The site on archaeal elongation factor 1-beta posed a mixed chemical problem: its strands exposed hydrophobic side chains among acidic and basic ones. An antibody Fv had to cover the greasy surface without burying those charges unpartnered. All structures and binding effects described here came from computation, not measurement.

Target: MGDVIVLIRVMPEDVGTDIEAIREEVKKRIPEGVRLRGLETKDIAFGLKAINVVVQMKDGAGGPDAVQQSFEKIPHVQSAEIMDMGLL

Starting Fv: VH: QVQLVQSGAEVKKPGASVKVSCETSGYTFTSYSYSWVRQAPGHGLEWMGWIGRNPDFTNYAQKLQGRVTMTTDTSTSTAYMELRSLRSDDTAVYYCARSQWFFSPFDYWGQGTLVTVSS VL: DIQMTQSPSSVSASVGDRVTITCRASQGIDIFLAWFQHKPGKAPKLLIYAASNLQSGVPSRFSGSGSGTDFTLTISSLQPEDFATYYCQQGYNLTRTFGQGTRLEIK

This is the structural model for those sequences.
Amino acid sequence: MGDVIVLIRVMPEDVGTDIEAIREEVKKRIPEGVRLRGLETKDIAFGLKAINVVVQMKDGAGGPDAVQQSFEKIPHVQSAEIMDMGLL
Amino acid sequence: QVQLVQSGAEVKKPGASVKVSCETSGYTFTSYSYSWVRQAPGHGLEWMGWIGRNPDFTNYAQKLQGRVTMTTDTSTSTAYMELRSLRSDDTAVYYCARSQWFFSPFDYWGQGTLVTVSS
Amino acid sequence: DIQMTQSPSSVSASVGDRVTITCRASQGIDIFLAWFQHKPGKAPKLLIYAASNLQSGVPSRFSGSGSGTDFTLTISSLQPEDFATYYCQQGYNLTRTFGQGTRLEIK
């Protein structure tokens, strides 16, 4: 009945990837009806960074998977993985 | 019947490390996430960080980044918080708290562990 | 970081009084606010989650309201066991922030 919140980790291709460009693409690719609640860059290891994205949407119709798949298509993104999700 | 039981009080010197345990029972350990919260004498509650149901995902308070590590051990249903390079202002009661995930409320808490850091 | 400011810092009231405690967020947090009761020597206790939902086992004299930046905890008829410090906590973003606390004293 309520909203679902999804945590997605976006991994760049390598250490030299322009993280700010990926962050801007994430913002542009937030679908209609989805709210961006958080966008944080986090150090992973060996200089590699990840982008943690938190989105909120109404429960239903494959919404989390659609957002994850949109992020995978961002240039220079290695992967976008749903790390956690839950209902409010 | 939900219980979070923390390890006993500790006295440490500046520069040392402490690892506090939070042993759980009465529910499925892996269905929950764990936060750590501390309270220094005369101060309010301070959130320290969180470890997710996916333990690869942790998020720590910025002031503690680099000094804190949170882990879980599913074989013992226990959450751990390790704080390194202790200072006297780390003297506090440390609490574990569960939530179904990061955005859920902290519905059950451990009894608290007093950590005293003194030279 | 989202800062949470509680008011008042302390309050003294009589049994049976209606007591109101407020919490203000430095930015909009929708309804993602919880209230905790904390007594010396005990673990904090969840009272209210999602701004207005009463946690199971909490007496109905406790209620919460608000959204956005301004939130209120109300105790409709104060009881002796309600002597405690009360904290709000935001859970909107990837951090949790507690307010500084409100100490409730029974006259």

Numbering is sequential along each chain. Binder residues carry VH or VL, and unlabelled residues belong to the target.

At the start, VH Arg53 formed a salt bridge with Asp84, and VL Asp30 another with Arg35. VH Phe57 lay against Leu7, Asn52 and Met83, while VH Trp101 and VH Phe103 shared Ile5. VL Phe32 and VL Tyr92 met Arg37, and VL Leu94 covered Glu40, Asn52 and Val54. This design was the first running best.

## Mutant 1

Put simply, VH Phe57Ile with VH Phe103His was predicted to make the binder stick less tightly. The phenylalanines had covered Leu7, Met83, Ile5 and Val54 between them. Reduced hydrophobic cover was a plausible cause, but the mutant could not be placed reliably.

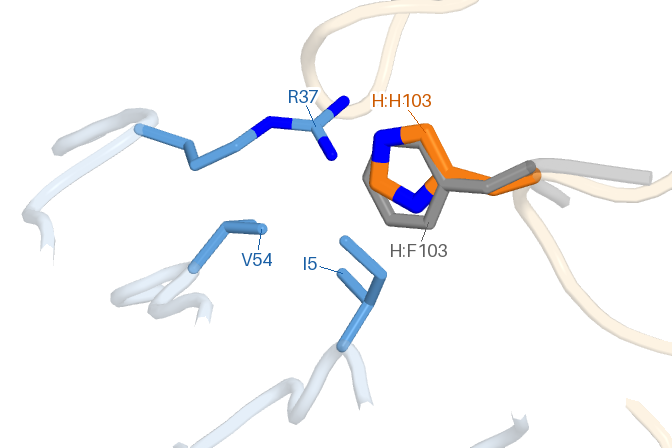
VH Phe103His is shown near Ile5, Arg37 and Val54, with the old side chain gray, the new one orange and target residues blue. Each close-up shows one of several predicted models, with close polar atoms joined by dashes; the text follows the consensus of the predictions, so the two can differ.

## Mutant 2

VH Asn54Tyr with VH Thr58Glu appeared to impair modelled binding. The original residues had only grazed Met83 and Lys42, respectively, and no dependable structure emerged to explain the loss.

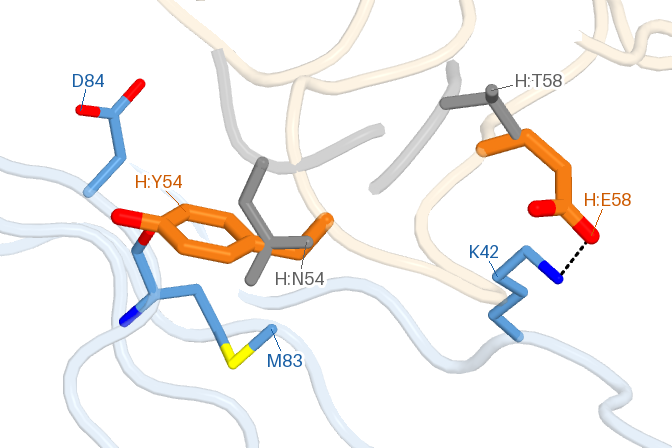
VH Asn54Tyr and VH Thr58Glu are shown with Lys42, Met83 and Asp84.

## Mutant 3

VH Phe103Tyr and VL Gly91Trp, when placed in the running best, left predicted binding about where it was. The tyrosine kept Ile5 and Val54 and added Arg37, which the tryptophan, like the glycine, only brushed. Neither mutation was kept.

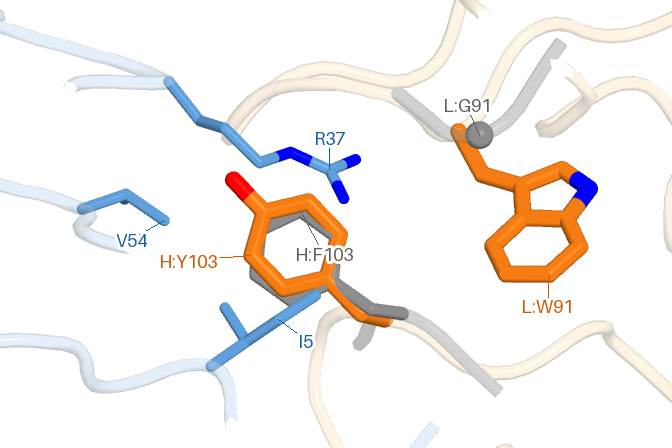
VH Phe103Tyr and VL Gly91Trp are shown with Ile5, Arg37 and Val54.

## Mutant 4

What VH Phe57Pro, VH Thr58Val and VL Tyr92Trp produced was weaker predicted binding. In a shifted pose, proline retained only Met83 and valine found no steady partner. The tryptophan reached Gly38 and Val54, but the backbone hydrogen bond to Arg37 was gone. These losses apparently outweighed new polar contacts elsewhere.

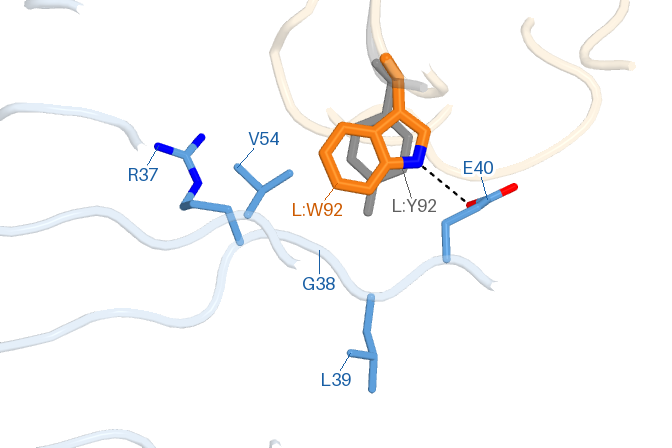
VL Tyr92Trp is shown near Arg37, Gly38 and Val54, with the old binder laid onto the new pose.

## Mutant 5

Within the binder, VH Phe57Arg and VL Tyr92Phe did not appreciably alter computed affinity, and were not kept. Arginine traded Leu7 and Asn52 for a salt bridge with Glu81 while staying on Met83. Phenylalanine preserved both the packing and the backbone bond to Arg37, suggesting that the tyrosine hydroxyl was dispensable.

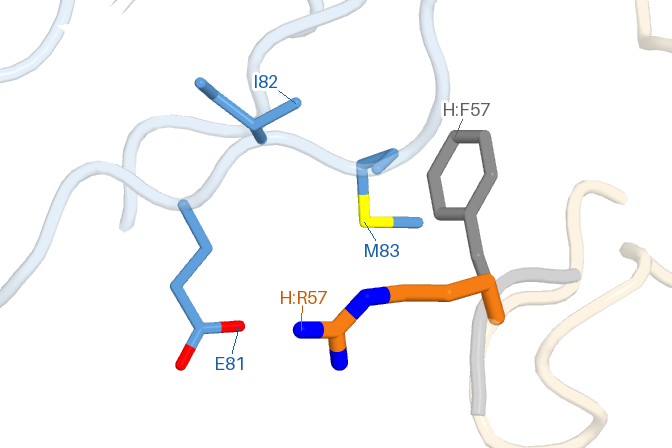
VH Phe57Arg is shown near Glu81, Ile82 and Met83, with the old binder laid onto the new pose.

## Mutant 6

For VH Asn54Arg, VL Phe32Arg and VL Leu94Asn, the predicted effect on binding was strongly unfavorable. No trustworthy pose was found. Arginine may have been repelled where phenylalanine had met Arg37, and asparagine may have covered Val54 less well than leucine.

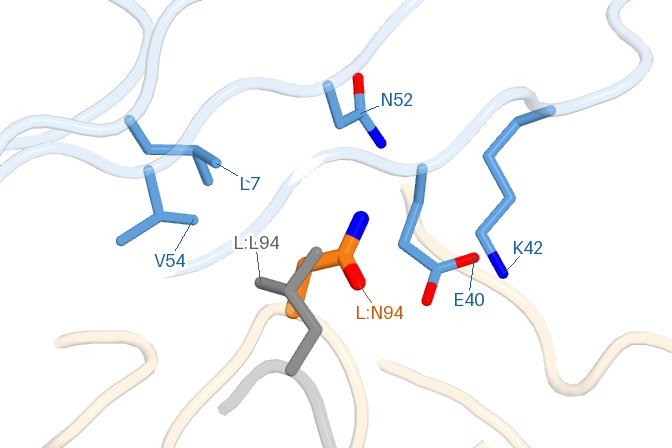
VL Leu94Asn is shown with Glu40, Asn52 and Val54.

## Mutant 7

Put simply, VH Arg53Lys with VL Asn93Leu was predicted to make the binder stick more tightly, and this mutant became the running best. The contacts did not explain why. Lysine gave up the salt bridge to Asp84 and the hydrogen bond to the Met85 backbone, while leucine added only a glancing contact with Gly38.

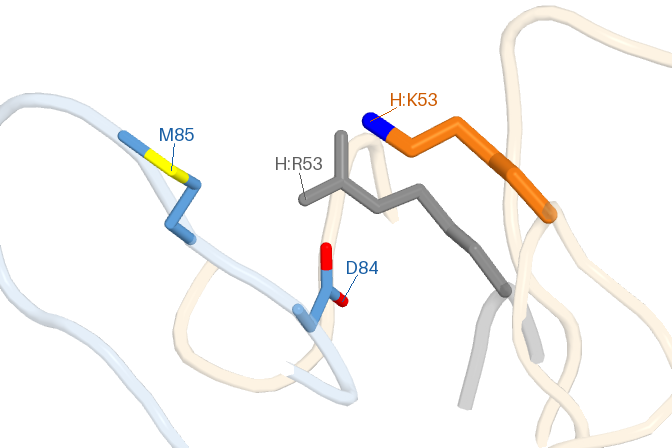
VH Arg53Lys is shown with Asp84 and Met85.

## Mutant 8

VH Trp50Tyr, VH Phe57Leu and VL Leu93Phe appeared to have little net effect on modelled binding, and were set aside. Tyrosine replaced packing against Asp84 with a hydrogen bond. Leucine kept Met83 but exchanged Arg9, Glu81 and Ile82 for Leu7, while the new phenylalanine spread over Gly38, Leu39, Glu40 and Val54. Gains and losses may have cancelled.

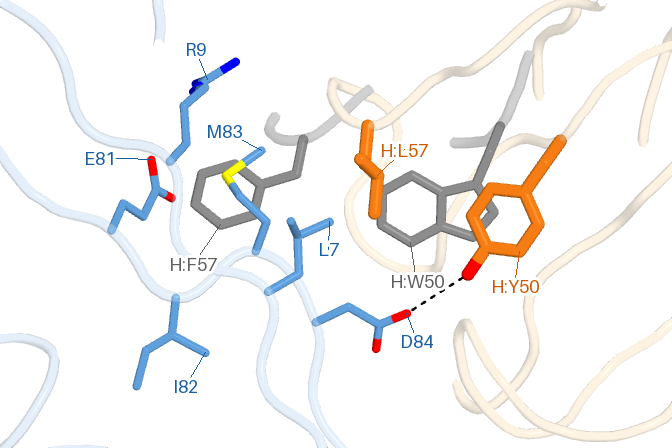
VH Phe57Leu and VH Trp50Tyr are shown with Leu7, Arg9, Met83 and Asp84.

## Mutant 9

VH Phe103Trp and VL Asp30Glu, when placed in the running best, shifted predicted binding favorably, and both were carried forward. The pose moved, and the larger ring kept Ile5 while leaving Val54 for Gly86, Leu87 and Leu88. Glutamate, one methylene longer than aspartate, paired with Arg37 as well as Arg35. Either mutation could have supplied the gain.

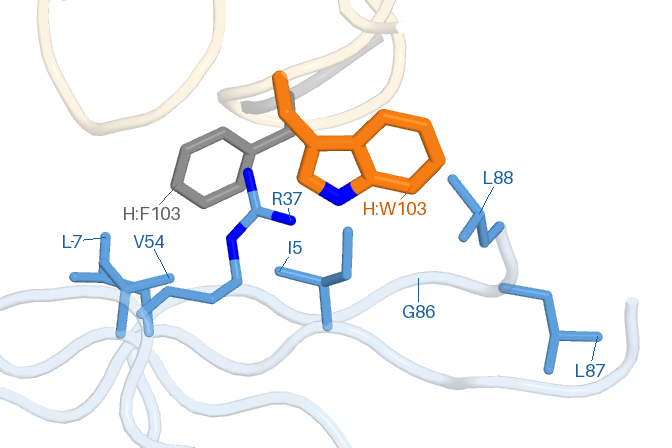
VH Phe103Trp is shown with Ile5, Val54, Gly86, Leu87 and Leu88.

## Mutant 10

What VL Glu30Ser and VL Phe32Val produced was weaker computed binding. Serine lost both salt bridges, and valine only skimmed Arg37 and Leu88, which the ring had covered along with Ile5. This basic patch probably needed the charge, the broad ring or both.

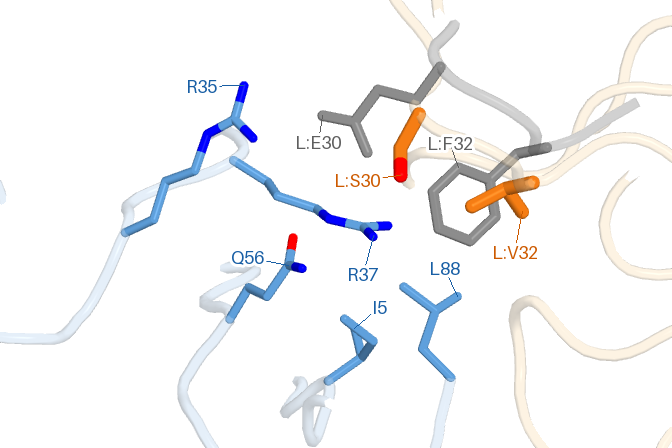
VL Phe32Val and VL Glu30Ser are shown with Ile5, Arg35, Arg37 and Leu88.

## Mutant 11

Within the binder, VH Asn54Ile, VH Asp56Gly and VH Trp101Ser increased predicted affinity, and all three entered the running best. Isoleucine stayed on Met83, plausibly a better match for methionine than asparagine had been. Glycine lost a backbone hydrogen bond to Arg9, and serine largely withdrew from Met85 and Gly86.

Meanwhile VH Trp50 gained Asp84, VH Phe57 gained Arg9, and the VH Thr58 backbone bonded to Lys42. Smaller residues may have let their neighbors settle, although no mutation could be credited alone.

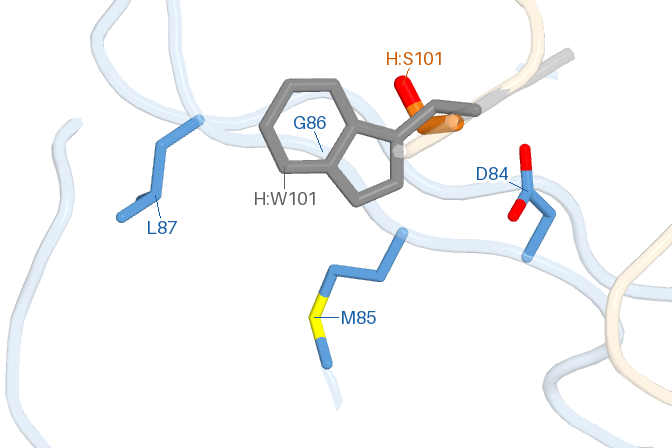
VH Trp101Ser is shown with Asp84, Met85 and Gly86.

## Mutant 12

For VL Ile29Val, VL Ile31Phe and VL Phe32Leu, the predicted effect on binding was roughly neutral, and none was retained. Valine stayed out of contact. Leucine loosened the cover over Ile5, Arg37 and Leu88, perhaps offset by the new phenylalanine resting on Leu88.

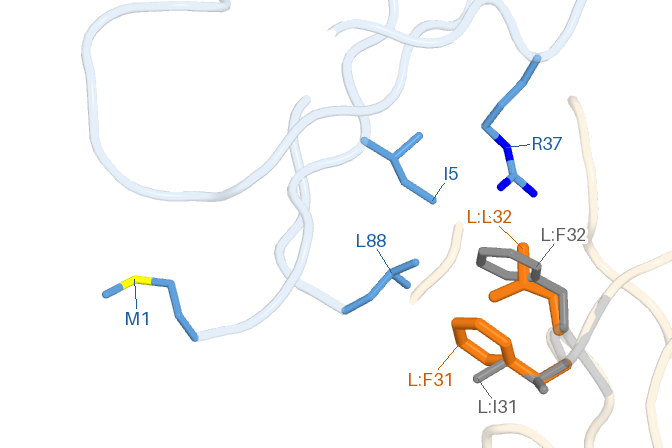
VL Phe32Leu and VL Ile31Phe are shown with Ile5, Arg37 and Leu88.

## Mutant 13

Put simply, VH Pro55Asn with VH Gln100Leu was expected to leave the binder sticking much as before, and the running best stood. Asparagine gained faint contacts with Glu81 and Met83, and leucine lost faint ones from Asp84 to Leu87. The VH Thr58 bond to Lys42 also disappeared, without evident net cost.

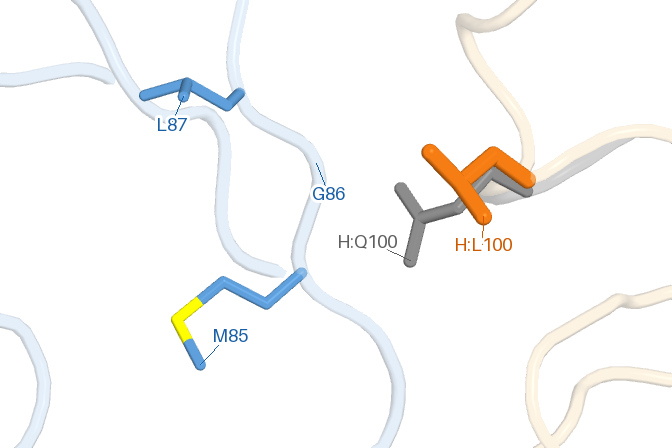
VH Gln100Leu is shown with Met85, Gly86 and Leu87.

## Mutant 14

VH Ser33Gly with VH Lys53Arg appeared to impair predicted binding. The lysine by now formed a salt bridge with Asp84, which arginine kept while adding a bond to the Met85 backbone. Neither serine nor glycine held a steady contact. However, VH Trp103 lost Leu7, Val54 and Asp84, onto which it had settled, so the cost may have been indirect.

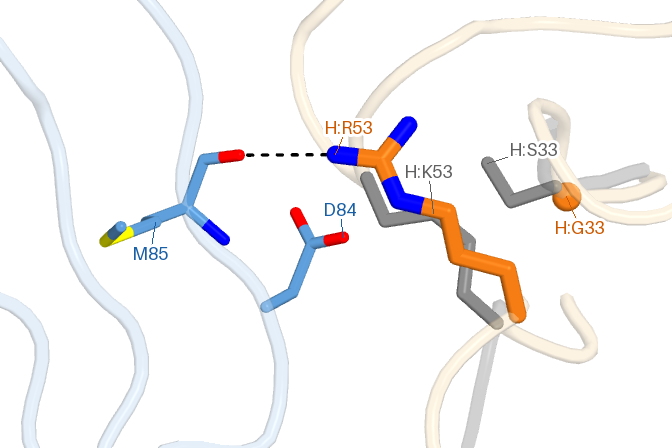
VH Lys53Arg and VH Ser33Gly are shown with Asp84 and Met85.

## Mutant 15

VH Lys53Phe and VH Trp103Ile, when placed in the running best, shifted computed binding unfavorably. Phenylalanine forfeited the Asp84 salt bridge and found no replacement. Isoleucine reached Ile5 and Gly86 but left Leu7, Val54 and Asp84. Lost charge pairing and reduced cover were both plausible causes.

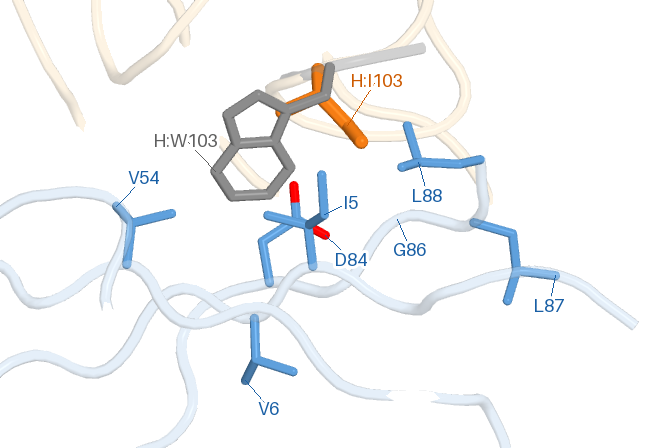
VH Trp103Ile is shown with Ile5, Val54, Asp84 and Gly86.

## Mutant 16

What VH Ile54Phe and VL Glu30Gly produced was far weaker predicted binding. Phenylalanine kept Met83 and added Asp84, but glycine abandoned Arg35 and Arg37. The missing salt bridges were a likely cause, though VH Trp103 also slipped off Leu7 and Val54.

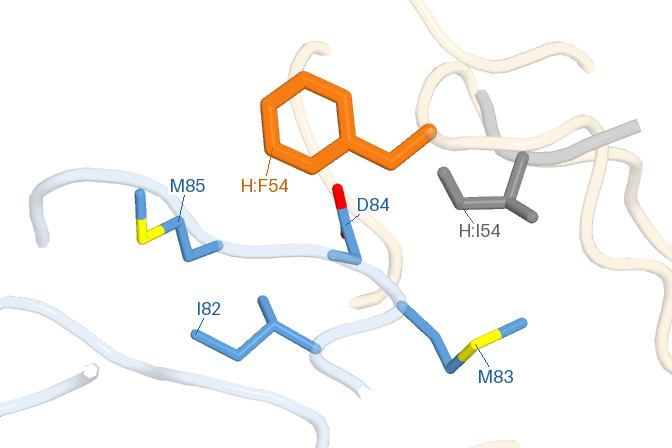
VH Ile54Phe is shown with Met83 and Asp84.

## Mutant 17

Within the binder, VL Leu93Tyr and VL Leu94Arg greatly decreased predicted affinity. Tyrosine exchanged Arg37 for Glu40, while arginine kept Leu7 but lost Glu40 and Val54. It formed no salt bridge with Glu40, so it may have brought an unpaired charge onto hydrophobic surface.

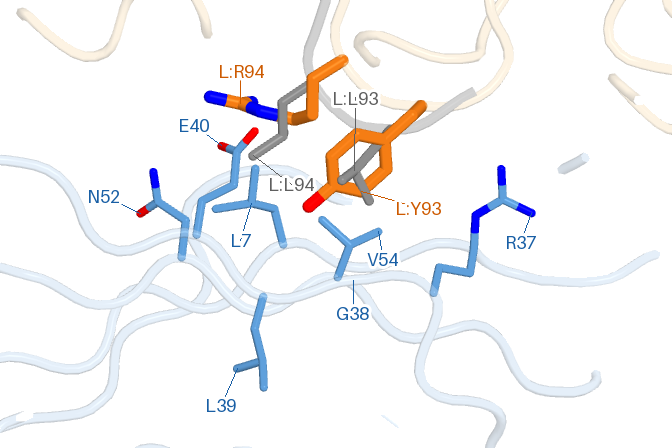
VL Leu93Tyr and VL Leu94Arg are shown with Leu7, Arg37, Glu40 and Val54.

## The resulting design

The overall best was mutant 11, confidently modelled and predicted to bind far better than the start. It carried Arg53Lys, Asn54Ile, Asp56Gly, Trp101Ser and Phe103Trp in VH, with Asp30Glu and Asn93Leu in VL.

Final Fv: VH: QVQLVQSGAEVKKPGASVKVSCETSGYTFTSYSYSWVRQAPGHGLEWMGWIGKIPGFTNYAQKLQGRVTMTTDTSTSTAYMELRSLRSDDTAVYYCARSQSFWSPFDYWGQGTLVTVSS VL: DIQMTQSPSSVSASVGDRVTITCRASQGIEIFLAWFQHKPGKAPKLLIYAASNLQSGVPSRFSGSGSGTDFTLTISSLQPEDFATYYCQQGYLLTRTFGQGTRLEIK

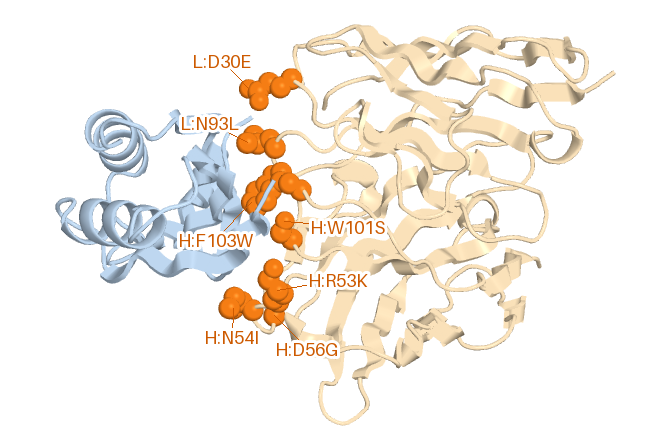
The whole final complex is shown with the target pale blue, the binder pale orange and side chains that differ from the start as orange spheres.

The predictions favored hydrophobic cover across the strands, flanked by matched charges. That meant tryptophan at VH 103 over Ile5, Leu7 and Val54, leucines at VL 93 and VL 94 around Val54, and VH Ile54 and VH Phe57 on Met83. Glutamate at VL 30 suited Arg35 and Arg37, and lysine at VH 53 suited Asp84. Arg37 also took aromatic packing from VL 32 and VL 92, plus a backbone hydrogen bond from the latter. Small residues sufficed at VH 56 and VH 101, and VH 57 tolerated leucine or arginine.

Because mutations always came in groups, these preferences remained inferences. The predictions argued against removing the acid at VL 30, putting polar or charged residues at VL 94, or shrinking VH 103 to histidine or isoleucine. They also disfavored mutants that drew VH Trp103 off both Leu7 and Val54, even when new contacts formed elsewhere.